# Tuning an antibody Fv against a streptococcal DUF6287 protein

The target is a DUF6287 domain-containing protein from Streptococcus, and the sequence used here may be just one domain of it. The modelled site spans several strands and their neighbouring loops, mixing hydrophobic side chains with polar and charged ones.

Target sequence: MDISAIQNGDFSSVAGTWRNPTGIEFTFDKNGLVSDHSKISIEYAREIDHYLKASSVSKDGGAGAAIAFLPAGIPITMSVTSSSDNGYTDPSDTTQDRLWFGQQLINGHTDGFFYKVE

Starting antibody Fv: VH: QVQLQQSGPRLVRPSQTLSLTCAISGDSINKFLTIWSWIRQSPSRGLEWLGRTLYFPKWTNDYAVSVKSRITVNPDTSRNQFTLQLNSVTPEDTALYYCARRVIGSGGLEIWGQGTLVTVSS VL: QSALTQPASVSGSPGQSITISCTGTSSDIGKFGYISWYQQHPDKAPKVLLYEVNIRPSGVSSRFSGSKSGNTASLTISGLQAEDQADYHCSSYKRSGTWVFGGGTKLTVL

Here is the predicted structure of the unmutated complex.
């Protein structure tokens, strides 16, 4: 996973299909999220705590969710939602690259984390 | 509070299409990362998942193998509801039907409708 | 037949602990799968007791606890009370994207 390239609009390092523990899938190509009505916005993307935060937004201007691009070895933190962190521990398999989609972090909740299929 | 209100006929003839509606209050059907499901319960089969629709990254549907050839789940954003259509019903489709909502990353927010008993008979 | 195997019935006396098992294949329960437990009283919709094996939603008594070992998930009810008499279901949201249920367990409080 190359978060610097992603921040500049090159999603090649995350291209492919990603799946959460309950079978929900997303697909990326070099240009971003493969979707008819959603996209990844990098306009305000920033590196925090060694991972990249960006936004998933509707192509029709609706509400979306946060996305985090999490390299292997790098835990997600409450900074992803600009919250003060007391006691949150990343419940994901941090030995792998992960994507996280959501609007808040909840202790022990794993289904917001997506892993590359293959 | 999010609530799911079910409606639809209680009696359907064999070979016809069963249609049920689940109306949503306190939430939007096109909410990101939200899964809308249909489940049924009968004495002989217990609880049985039928299918779901999901908004994000696009509308997608998944159906149980046992009903895949006969089922459609349709979201309706203008009415903030989703429907179950089950074609070519038989008496074995007699069951208590539920809709349910689950939000990815929110665990414990699974909410079920009140249930609709549907009888399939002549 | 149900994809997950539960005992058809269990019983216990007030104040005792009881455990209900839920067994599947490795693809049903094993390393992957979102395991939930439901309580269902007569003529009521199922109510979530536990999700992700052992996490209680707000408002669920700490008398309900869950565990998983190998291909078996377990629901334990401690300090059994008369109102615990109900049907109990387990479920798994599988990595394949399907949702499967156990056959249910009738708990009788003696």
């Amino acid at each position: 996973m190359d978060i610097s390239a992603i921040q500049n609009g090159d999603f090649s390092s995350v291209a492919g299909t990603w799946r959460n523990p309950t079978g929900i899938e997303f697909t990326f190509d070099k240009n971003g999220l493969v979707s008819d009505h959603s996209k990844i916005s990098i306009e305000y993307a920033r590196e925090i705590d060694h991972y990249l935060k960006a936004s998933s937004v509707s192509k029709d201007g609706g509400a979306g969710a946060a996305i985090a691009f999490l390299p292997a070895g790098i835990p997600i933190t409450m900074s992803v939602t600009s919250s003060s962190d007391n006691g949150y521990t990343d419940p994901s398999d941090t030995t792998q690259d992960r994507l996280w989609f959501g609007q808040q972090l909840i202790n022990g909740h794993t289904d917001g984390f997506f892993y590359k299929v293959e | 509070q999010v609530q799911l209100q079910q409606s639809g006929p209680r009696l359907v003839r064999p070979s016809q299409t069963l249609s049920l509606t689940c109306a949503i209050s306190g939430d939007s059907i096109n909410k990101f990362l939200t899964i809308w499901s249909w489940i049924r319960q009968s004495p002989s089969r217990g609880l049985e998942w039928l299918g779901r629709t999901l908004y994000f990254p696009k509308w997608t549907n998944d159906y149980a193998v046992s009903v895949k050839s006969r089922i459609t789940v349709n979201p309706d954003t203008s009415r903030n509801q989703f429907t179950l259509q089950l074609n070519s019903v038989t008496p074995e489709d007699t069951a208590l039907y539920y809709c349910a909502r689950r939000v990815i990353g929110s665990g414990g927010l699974e909410i079920w409708g009140q249930g609709t008993l549907v009888t399939v008979s002549s | 037949q149900s994809a997950l195997t539960q005992p058809a019935s269990v019983s216990g006396s007030p104040g005792q602990s009881i455990t209900i098992s839920c067994t599947g294949t490795s693809s049903d329960i094993g390393k992957f799968g979102y395991i939930s437990w439901y309580q269902q009283h007569p003529d009521k919709a199922p109510k979530v007791l536990l999700y992700e094996v052992n996490i209680r939603p707000s408002g669920v008594s700490s008398r309900f606890s869950g565990s998983k070992s190998g291909n078996t998930a377990s629901l334990t009810i401690s300090g059994l009370q008369a109102e615990d008499q109900a049907d109990y279901h387990c479920s798994s949201y599988k990595r394949s994207g399907t949702w499967v249920f156990g056959g249910g367990t009738k708990l009788t409080v003696l």

The binder's chains are called VH and VL, and numbering runs sequentially along each chain rather than following an antibody scheme. Every structure and every change in binding here is computed, not measured. Each mutant is made from, and compared with, the best design so far, called the working design.

## The CDR-H2 and CDR-L2 loops

How does swapping VH lysine 58 to phenylalanine change binding?

Result: It sharply erodes predicted binding, and the swap is dropped. VH Lys58 only grazes target Ser35 and His37, yet with phenylalanine the complex cannot be modelled reliably. An aromatic ring may suit this polar spot poorly, but there are no new contacts to confirm that.

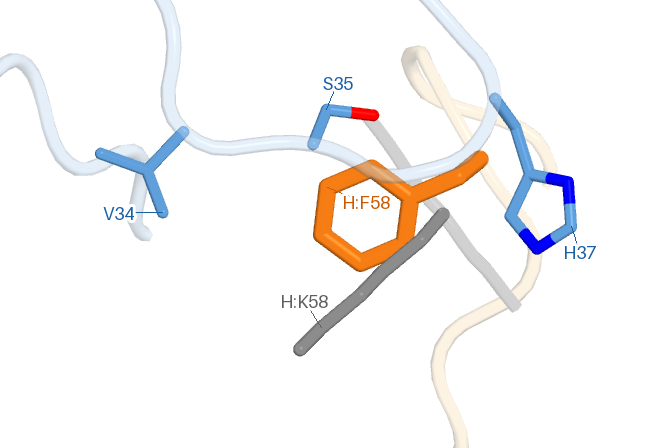
VH lysine 58 (gray) to phenylalanine (orange), with target Val34, Ser35 and His37 in blue. The close-ups each come from a single predicted structure, whose polar contacts are dashed; the discussion ignores those that don't recur across predictions.

Is binding gained or reduced with VH tyrosine 55 to leucine?

Result: Neither; predicted binding is about the same, so tyrosine stays. Both side chains rest against target His37, suggesting that this contact does not require a ring. Elsewhere, VH Pro57 gains packing with target Ser35, while VH Phe32 loses target Ala65.

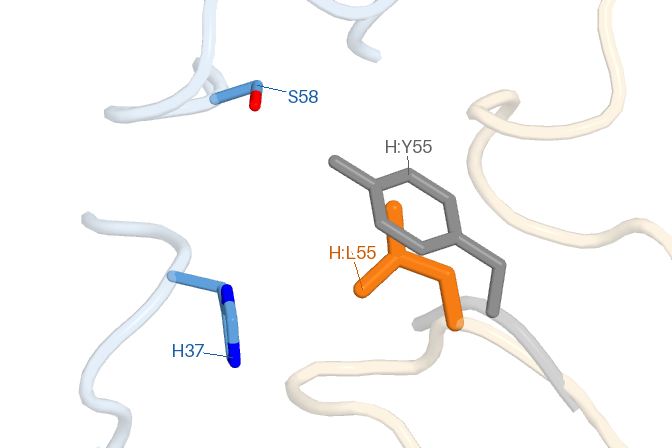
VH tyrosine 55 to leucine, beside target His37 and Ser58.

How should the VL isoleucine 55 to leucine mutant rank against the working design?

Result: About level in predicted binding, so isoleucine stays. The contact shifts from target Gly108 to its neighbour His109. These similarly sized hydrophobic side chains seem to serve equally well along this loop.

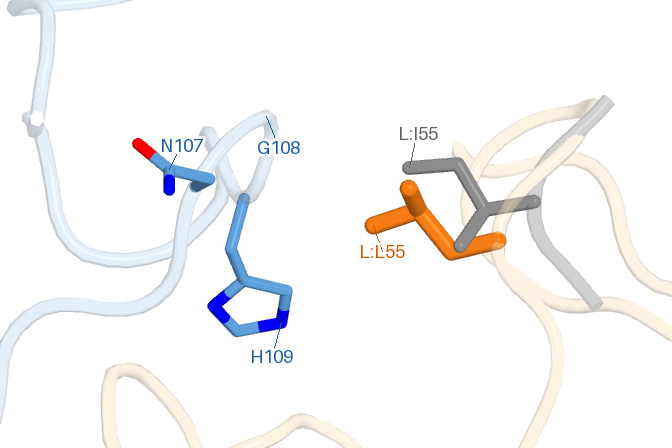
VL isoleucine 55 to leucine, beside target Asn107, Gly108 and His109.

## The CDR-H1 and CDR-L3 loops

What does VH phenylalanine 32 to glutamine do to binding?

Result: It boosts predicted binding, and this mutant becomes the working design. Phenylalanine lies against target Ser56, Gly64 and Ala65. Glutamine keeps the packing with Ser56 and Gly64 and adds hydrogen bonds to target Ser38 and Ser56. Its amide probably suits these serines better than a ring that offers their hydroxyls no comparable partner. Elsewhere, VH Ile35 loses contact with target Ile24, and VL Glu52 no longer sits near the like charge of target Asp111.

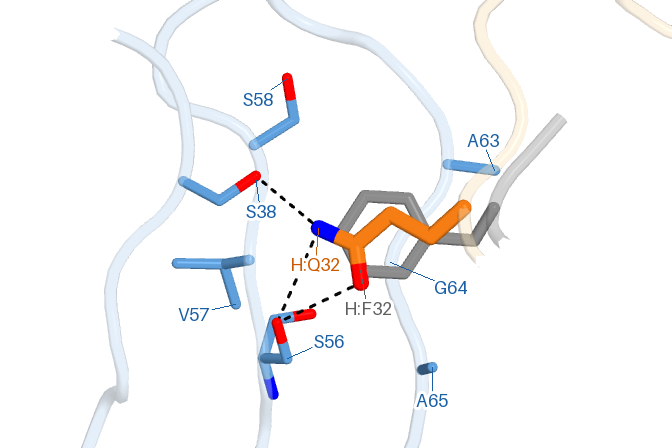
VH phenylalanine 32 to glutamine, among target residues including Ser38, Ser56, Gly64 and Ala65.

Does VL arginine 95 to glycine strengthen or weaken binding?

Result: It greatly weakens predicted binding and is not kept. Arginine packs against target Arg19 and Pro21, despite sharing Arg19's positive charge, and its backbone hydrogen-bonds to that of target Gly23. Glycine holds no lasting contact. The lost packing, perhaps with added loop flexibility, appears to outweigh any relief from repulsion.

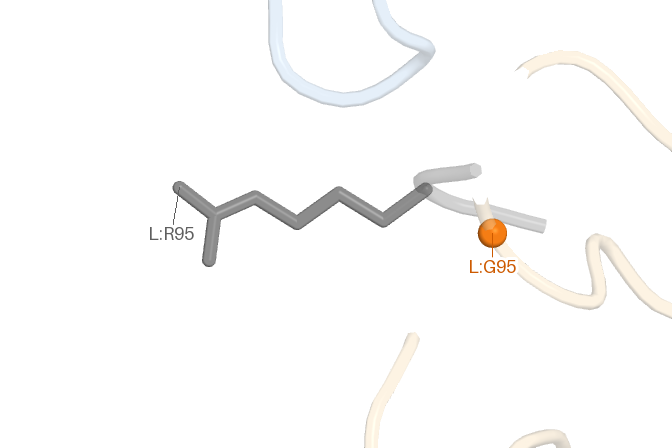
VL arginine 95 to glycine, with the old binder laid onto the new pose and no target residue near enough to draw.

Where does the VL arginine 95 to lysine mutant stand against the working design?

Result: Far below it in predicted binding, so arginine stays. Lysine preserves the backbone bond to target Gly23 but loses the packing with Arg19 and Pro21, and VL Glu52 again approaches target Asp111. Together with the glycine mutant, this suggests that arginine's broad, flat guanidinium group supplies something that charge alone cannot.

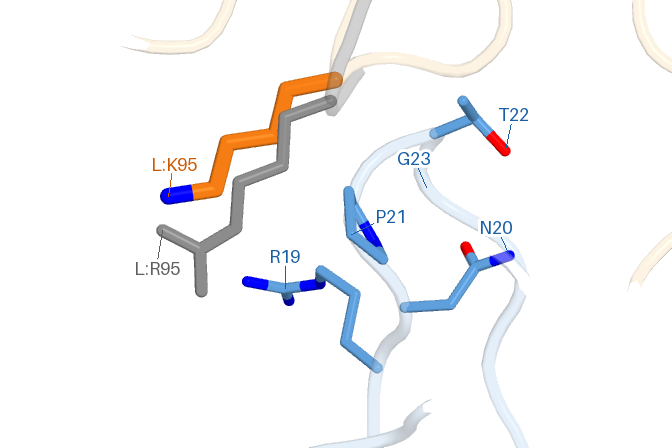
VL arginine 95 to lysine, beside the target stretch from Arg19 to Gly23.

## CDR-H3 and the CDR1 loops

How is binding affected by combining VH lysine 31 to asparagine with VH arginine 102 to lysine?

Result: Predicted binding improves, and both swaps enter the working design. VH Lys31 brushes target Ala63 and Gln103, whereas asparagine brushes only Ala63. VH Arg102 hydrogen-bonds to target Thr22 and forms a salt bridge with Asp111, whereas lysine merely skims Thr22. The backbone bond from VH Gly105 to target His109 also goes.

New packing appears elsewhere: VH Gln32 meets target Phe101, VH Leu33 meets target Gln103, and VH Ile35 regains target Ile24. This may repay the lost bonds, but the swapped residues' own contacts do not explain the gain, and neither swap can be credited alone.

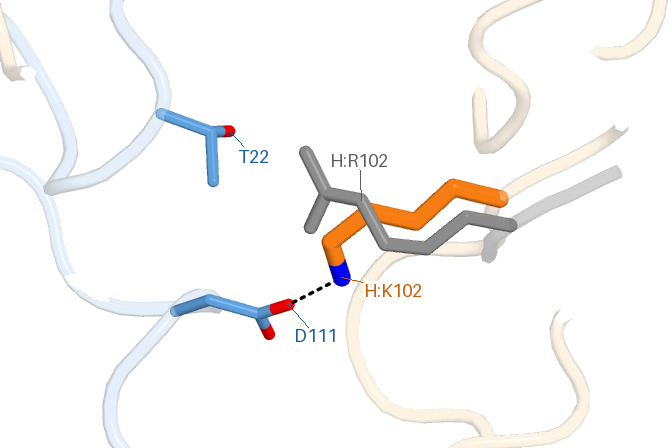
VH arginine 102 to lysine, beside target Thr22 and Asp111.

Is binding gained or reduced with VH isoleucine 104 to valine?

Result: Reduced, in the prediction, so isoleucine stays. Isoleucine touches target Ile24, Phe101 and Asp111, while valine, one carbon smaller, no longer reaches Phe101. The extra length probably helps cover this hydrophobic patch.

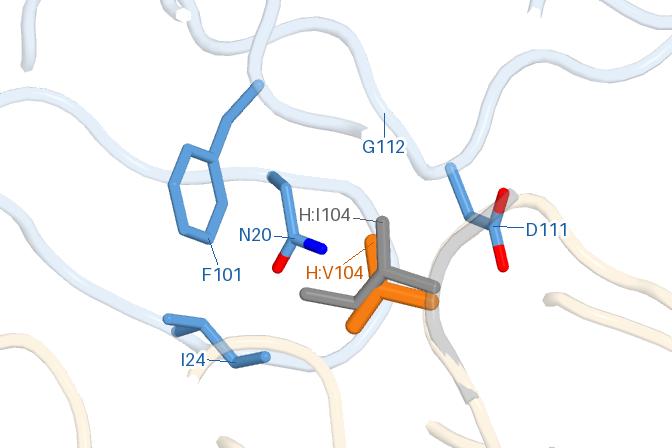
VH isoleucine 104 to valine, among target residues including Ile24, Phe101 and Asp111.

How should the VL tyrosine 34 to arginine mutant be ranked?

Result: Far below the working design in predicted binding, and it is set aside. Tyrosine lies against target Thr22 and Asp111, and the mutant yields no dependable bound structure. Arginine might seem a natural partner for Asp111, but the ring's shape may matter more than an opposite charge.

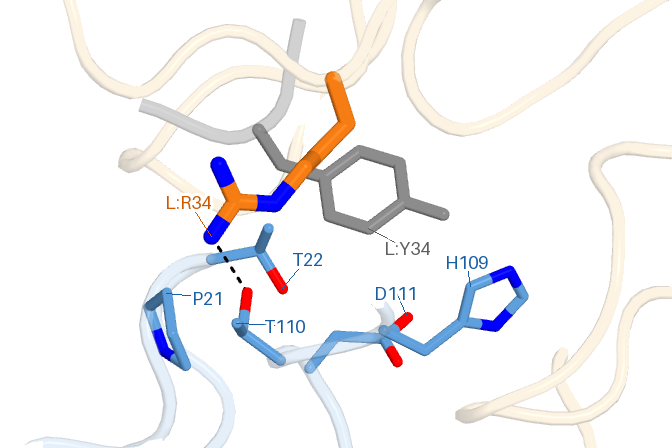
VL tyrosine 34 to arginine, near target Pro21, Thr22, His109, Thr110 and Asp111.

## Around the target's histidine-bearing loops

What happens to binding with VH tyrosine 55 to asparagine plus VH glycine 107 to histidine?

Result: Predicted binding falls steeply, and neither swap is kept. In the current working design, VH Tyr55 packs against target His37 and Asp60 and hydrogen-bonds to Ser58, Asp60 and the His37 backbone. Asparagine makes only glancing contact with His37 and Asp60.

VH Gly107 skims target Ile106 and His109, while histidine packs against Gln104 and Ile106 and hydrogen-bonds to Gln104. CDR-H1 gains a hydrogen bond but sheds some packing. Losing the tyrosine's network is a plausible cause, although leucine is tolerated there in the starting design and the paired swaps cannot be separated.

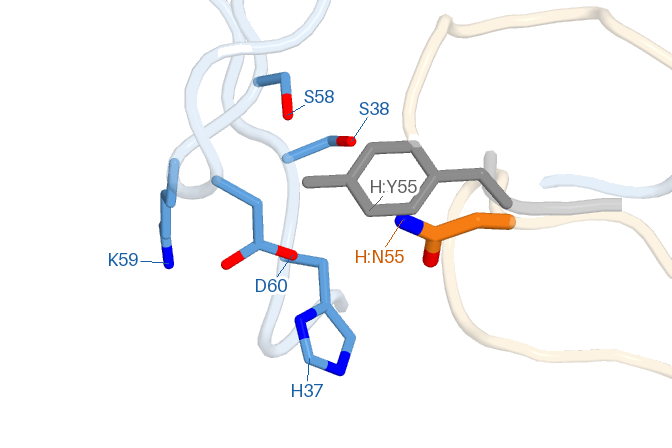
VH tyrosine 55 to asparagine, near target residues including His37, Ser58 and Asp60.

Does binding rise or fall with VH tyrosine 55 to histidine plus VH proline 57 to leucine?

Result: It is predicted to fall a long way, so the working design stands. VH Pro57 nestles against target Glu25, Phe26 and Leu33, and its backbone hydrogen-bonds to Ser35. The mutant gives no trustworthy complex to compare. Losing proline's rigidity, tyrosine's reach or both could be responsible.

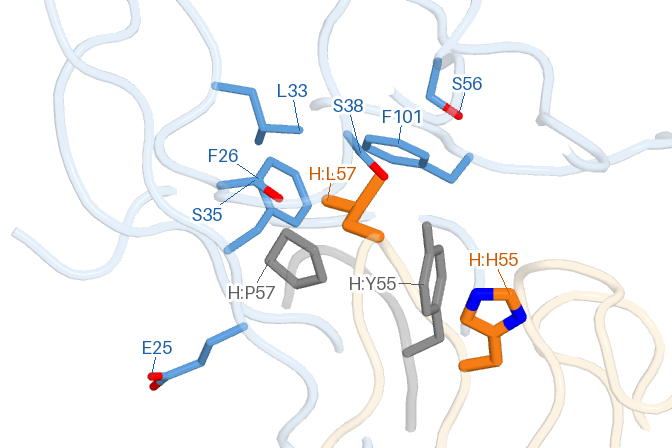
VH proline 57 to leucine and tyrosine 55 to histidine, with target residues including Glu25, Phe26, Leu33 and Ser35.

Where does a mutant with VL tyrosine 51 to serine and VL glycine 97 to aspartate rank?

Result: Far below the working design in predicted binding, and both swaps are dropped. VL Tyr51, a framework residue, leans on target His109, which the small serine hardly reaches. VL Gly97 lightly touches target Thr22 and Gly23, while aspartate finds no stable partner. VL Arg95 also loses its packing and backbone bond with target Pro21. New contacts from VL Tyr34 to target Pro21 and from VH Gln32 to target Ser38 apparently cannot compensate. Either swap could be at fault.

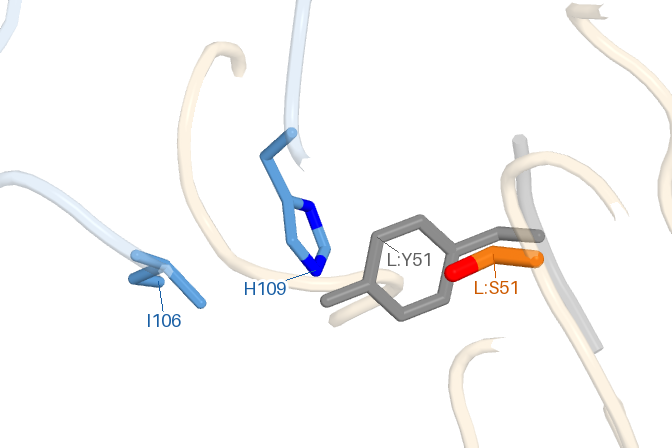
VL tyrosine 51 to serine, beside target Ile106 and His109.

How does binding respond to VH leucine 33 to asparagine together with VL tyrosine 51 to arginine?

Result: Predicted binding erodes severely, and the pair is discarded. VH Leu33 sits against target Ala65, Phe101, Gly102 and Gln103, and VL Tyr51 against target His109. The mutant cannot be placed with confidence. Polar or charged replacements may spoil either packing site, but their separate effects are unknown.

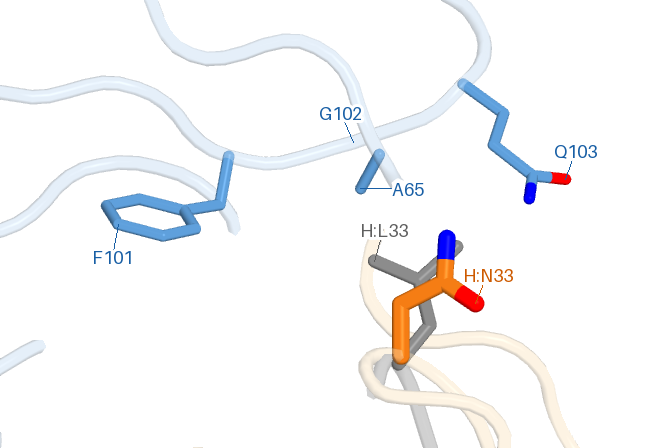
VH leucine 33 to asparagine, beside target Ala65, Phe101, Gly102 and Gln103.

Is binding gained or reduced with VH lysine 58 to aspartate?

Result: Gained, according to the prediction, and the swap joins the working design. Lysine here only grazes target His37. Aspartate packs against Ser35 and His37 and hydrogen-bonds to Ser35 and the backbone of target Asp36, despite that residue's like charge. VH Gln32 also regains its bond to target Ser38. A short hydrogen-bond acceptor seems to fit this loop better than long lysine or bulky phenylalanine.

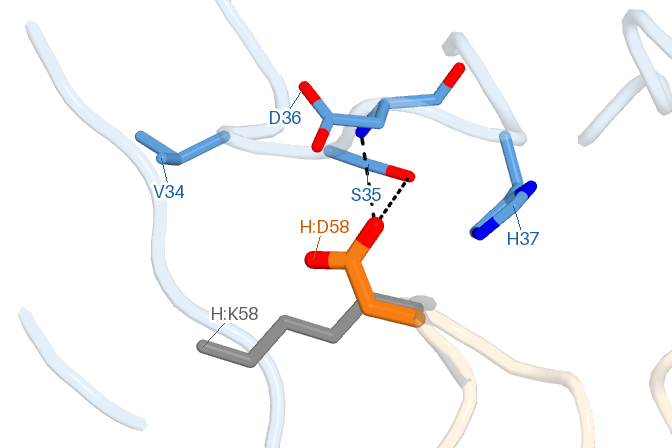
VH lysine 58 to aspartate, beside target Val34, Ser35, Asp36 and His37.

## The whole interface

The best design overall carries four swaps, all in VH: lysine 31 to asparagine, phenylalanine 32 to glutamine, lysine 58 to aspartate and arginine 102 to lysine. Its predicted binding is far better than the starting design's, and its interface is modelled with confidence.

Final antibody Fv: VH: QVQLQQSGPRLVRPSQTLSLTCAISGDSINNQLTIWSWIRQSPSRGLEWLGRTLYFPDWTNDYAVSVKSRITVNPDTSRNQFTLQLNSVTPEDTALYYCARKVIGSGGLEIWGQGTLVTVSS VL: QSALTQPASVSGSPGQSITISCTGTSSDIGKFGYISWYQQHPDKAPKVLLYEVNIRPSGVSSRFSGSKSGNTASLTISGLQAEDQADYHCSSYKRSGTWVFGGGTKLTVL

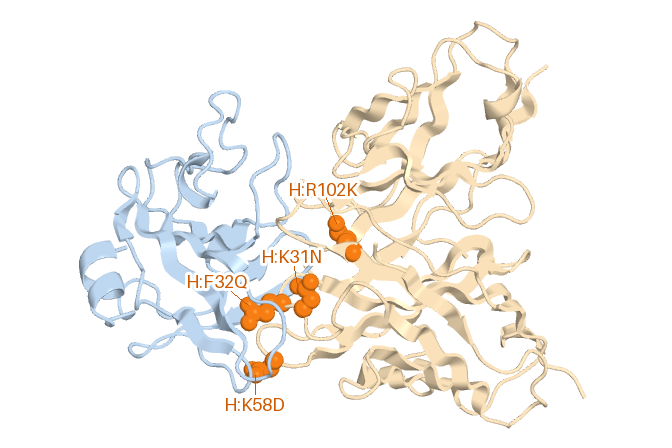
The final complex, with the target pale blue, the binder pale orange and side chains that differ from the start as orange spheres.

The predictions favor hydrophobic side chains over the target's Ile24, Phe26, Leu33 and Phe101. VH Leu33, Phe56, Pro57 and Ile104 supply much of that cover, though only Ile104 is tested alone. Beside the target's serines, they favor hydrogen-bonding partners: glutamine at VH 32 and aspartate at VH 58. VH Tyr55 adds further hydrogen bonds, although the need for tyrosine itself is unproven, and VH Asn31 and Lys102 are supported only as a pair.

In VL, the predictions favor keeping Arg95 against target Pro21, Tyr34 against target Thr22 and Asp111 and, less certainly, Tyr51 against target His109. VL 55 accepts either isoleucine or leucine. They argue against phenylalanine at VH 58, shortening VH Ile104, and choosing replacements for VL Tyr34 or Arg95 by charge alone.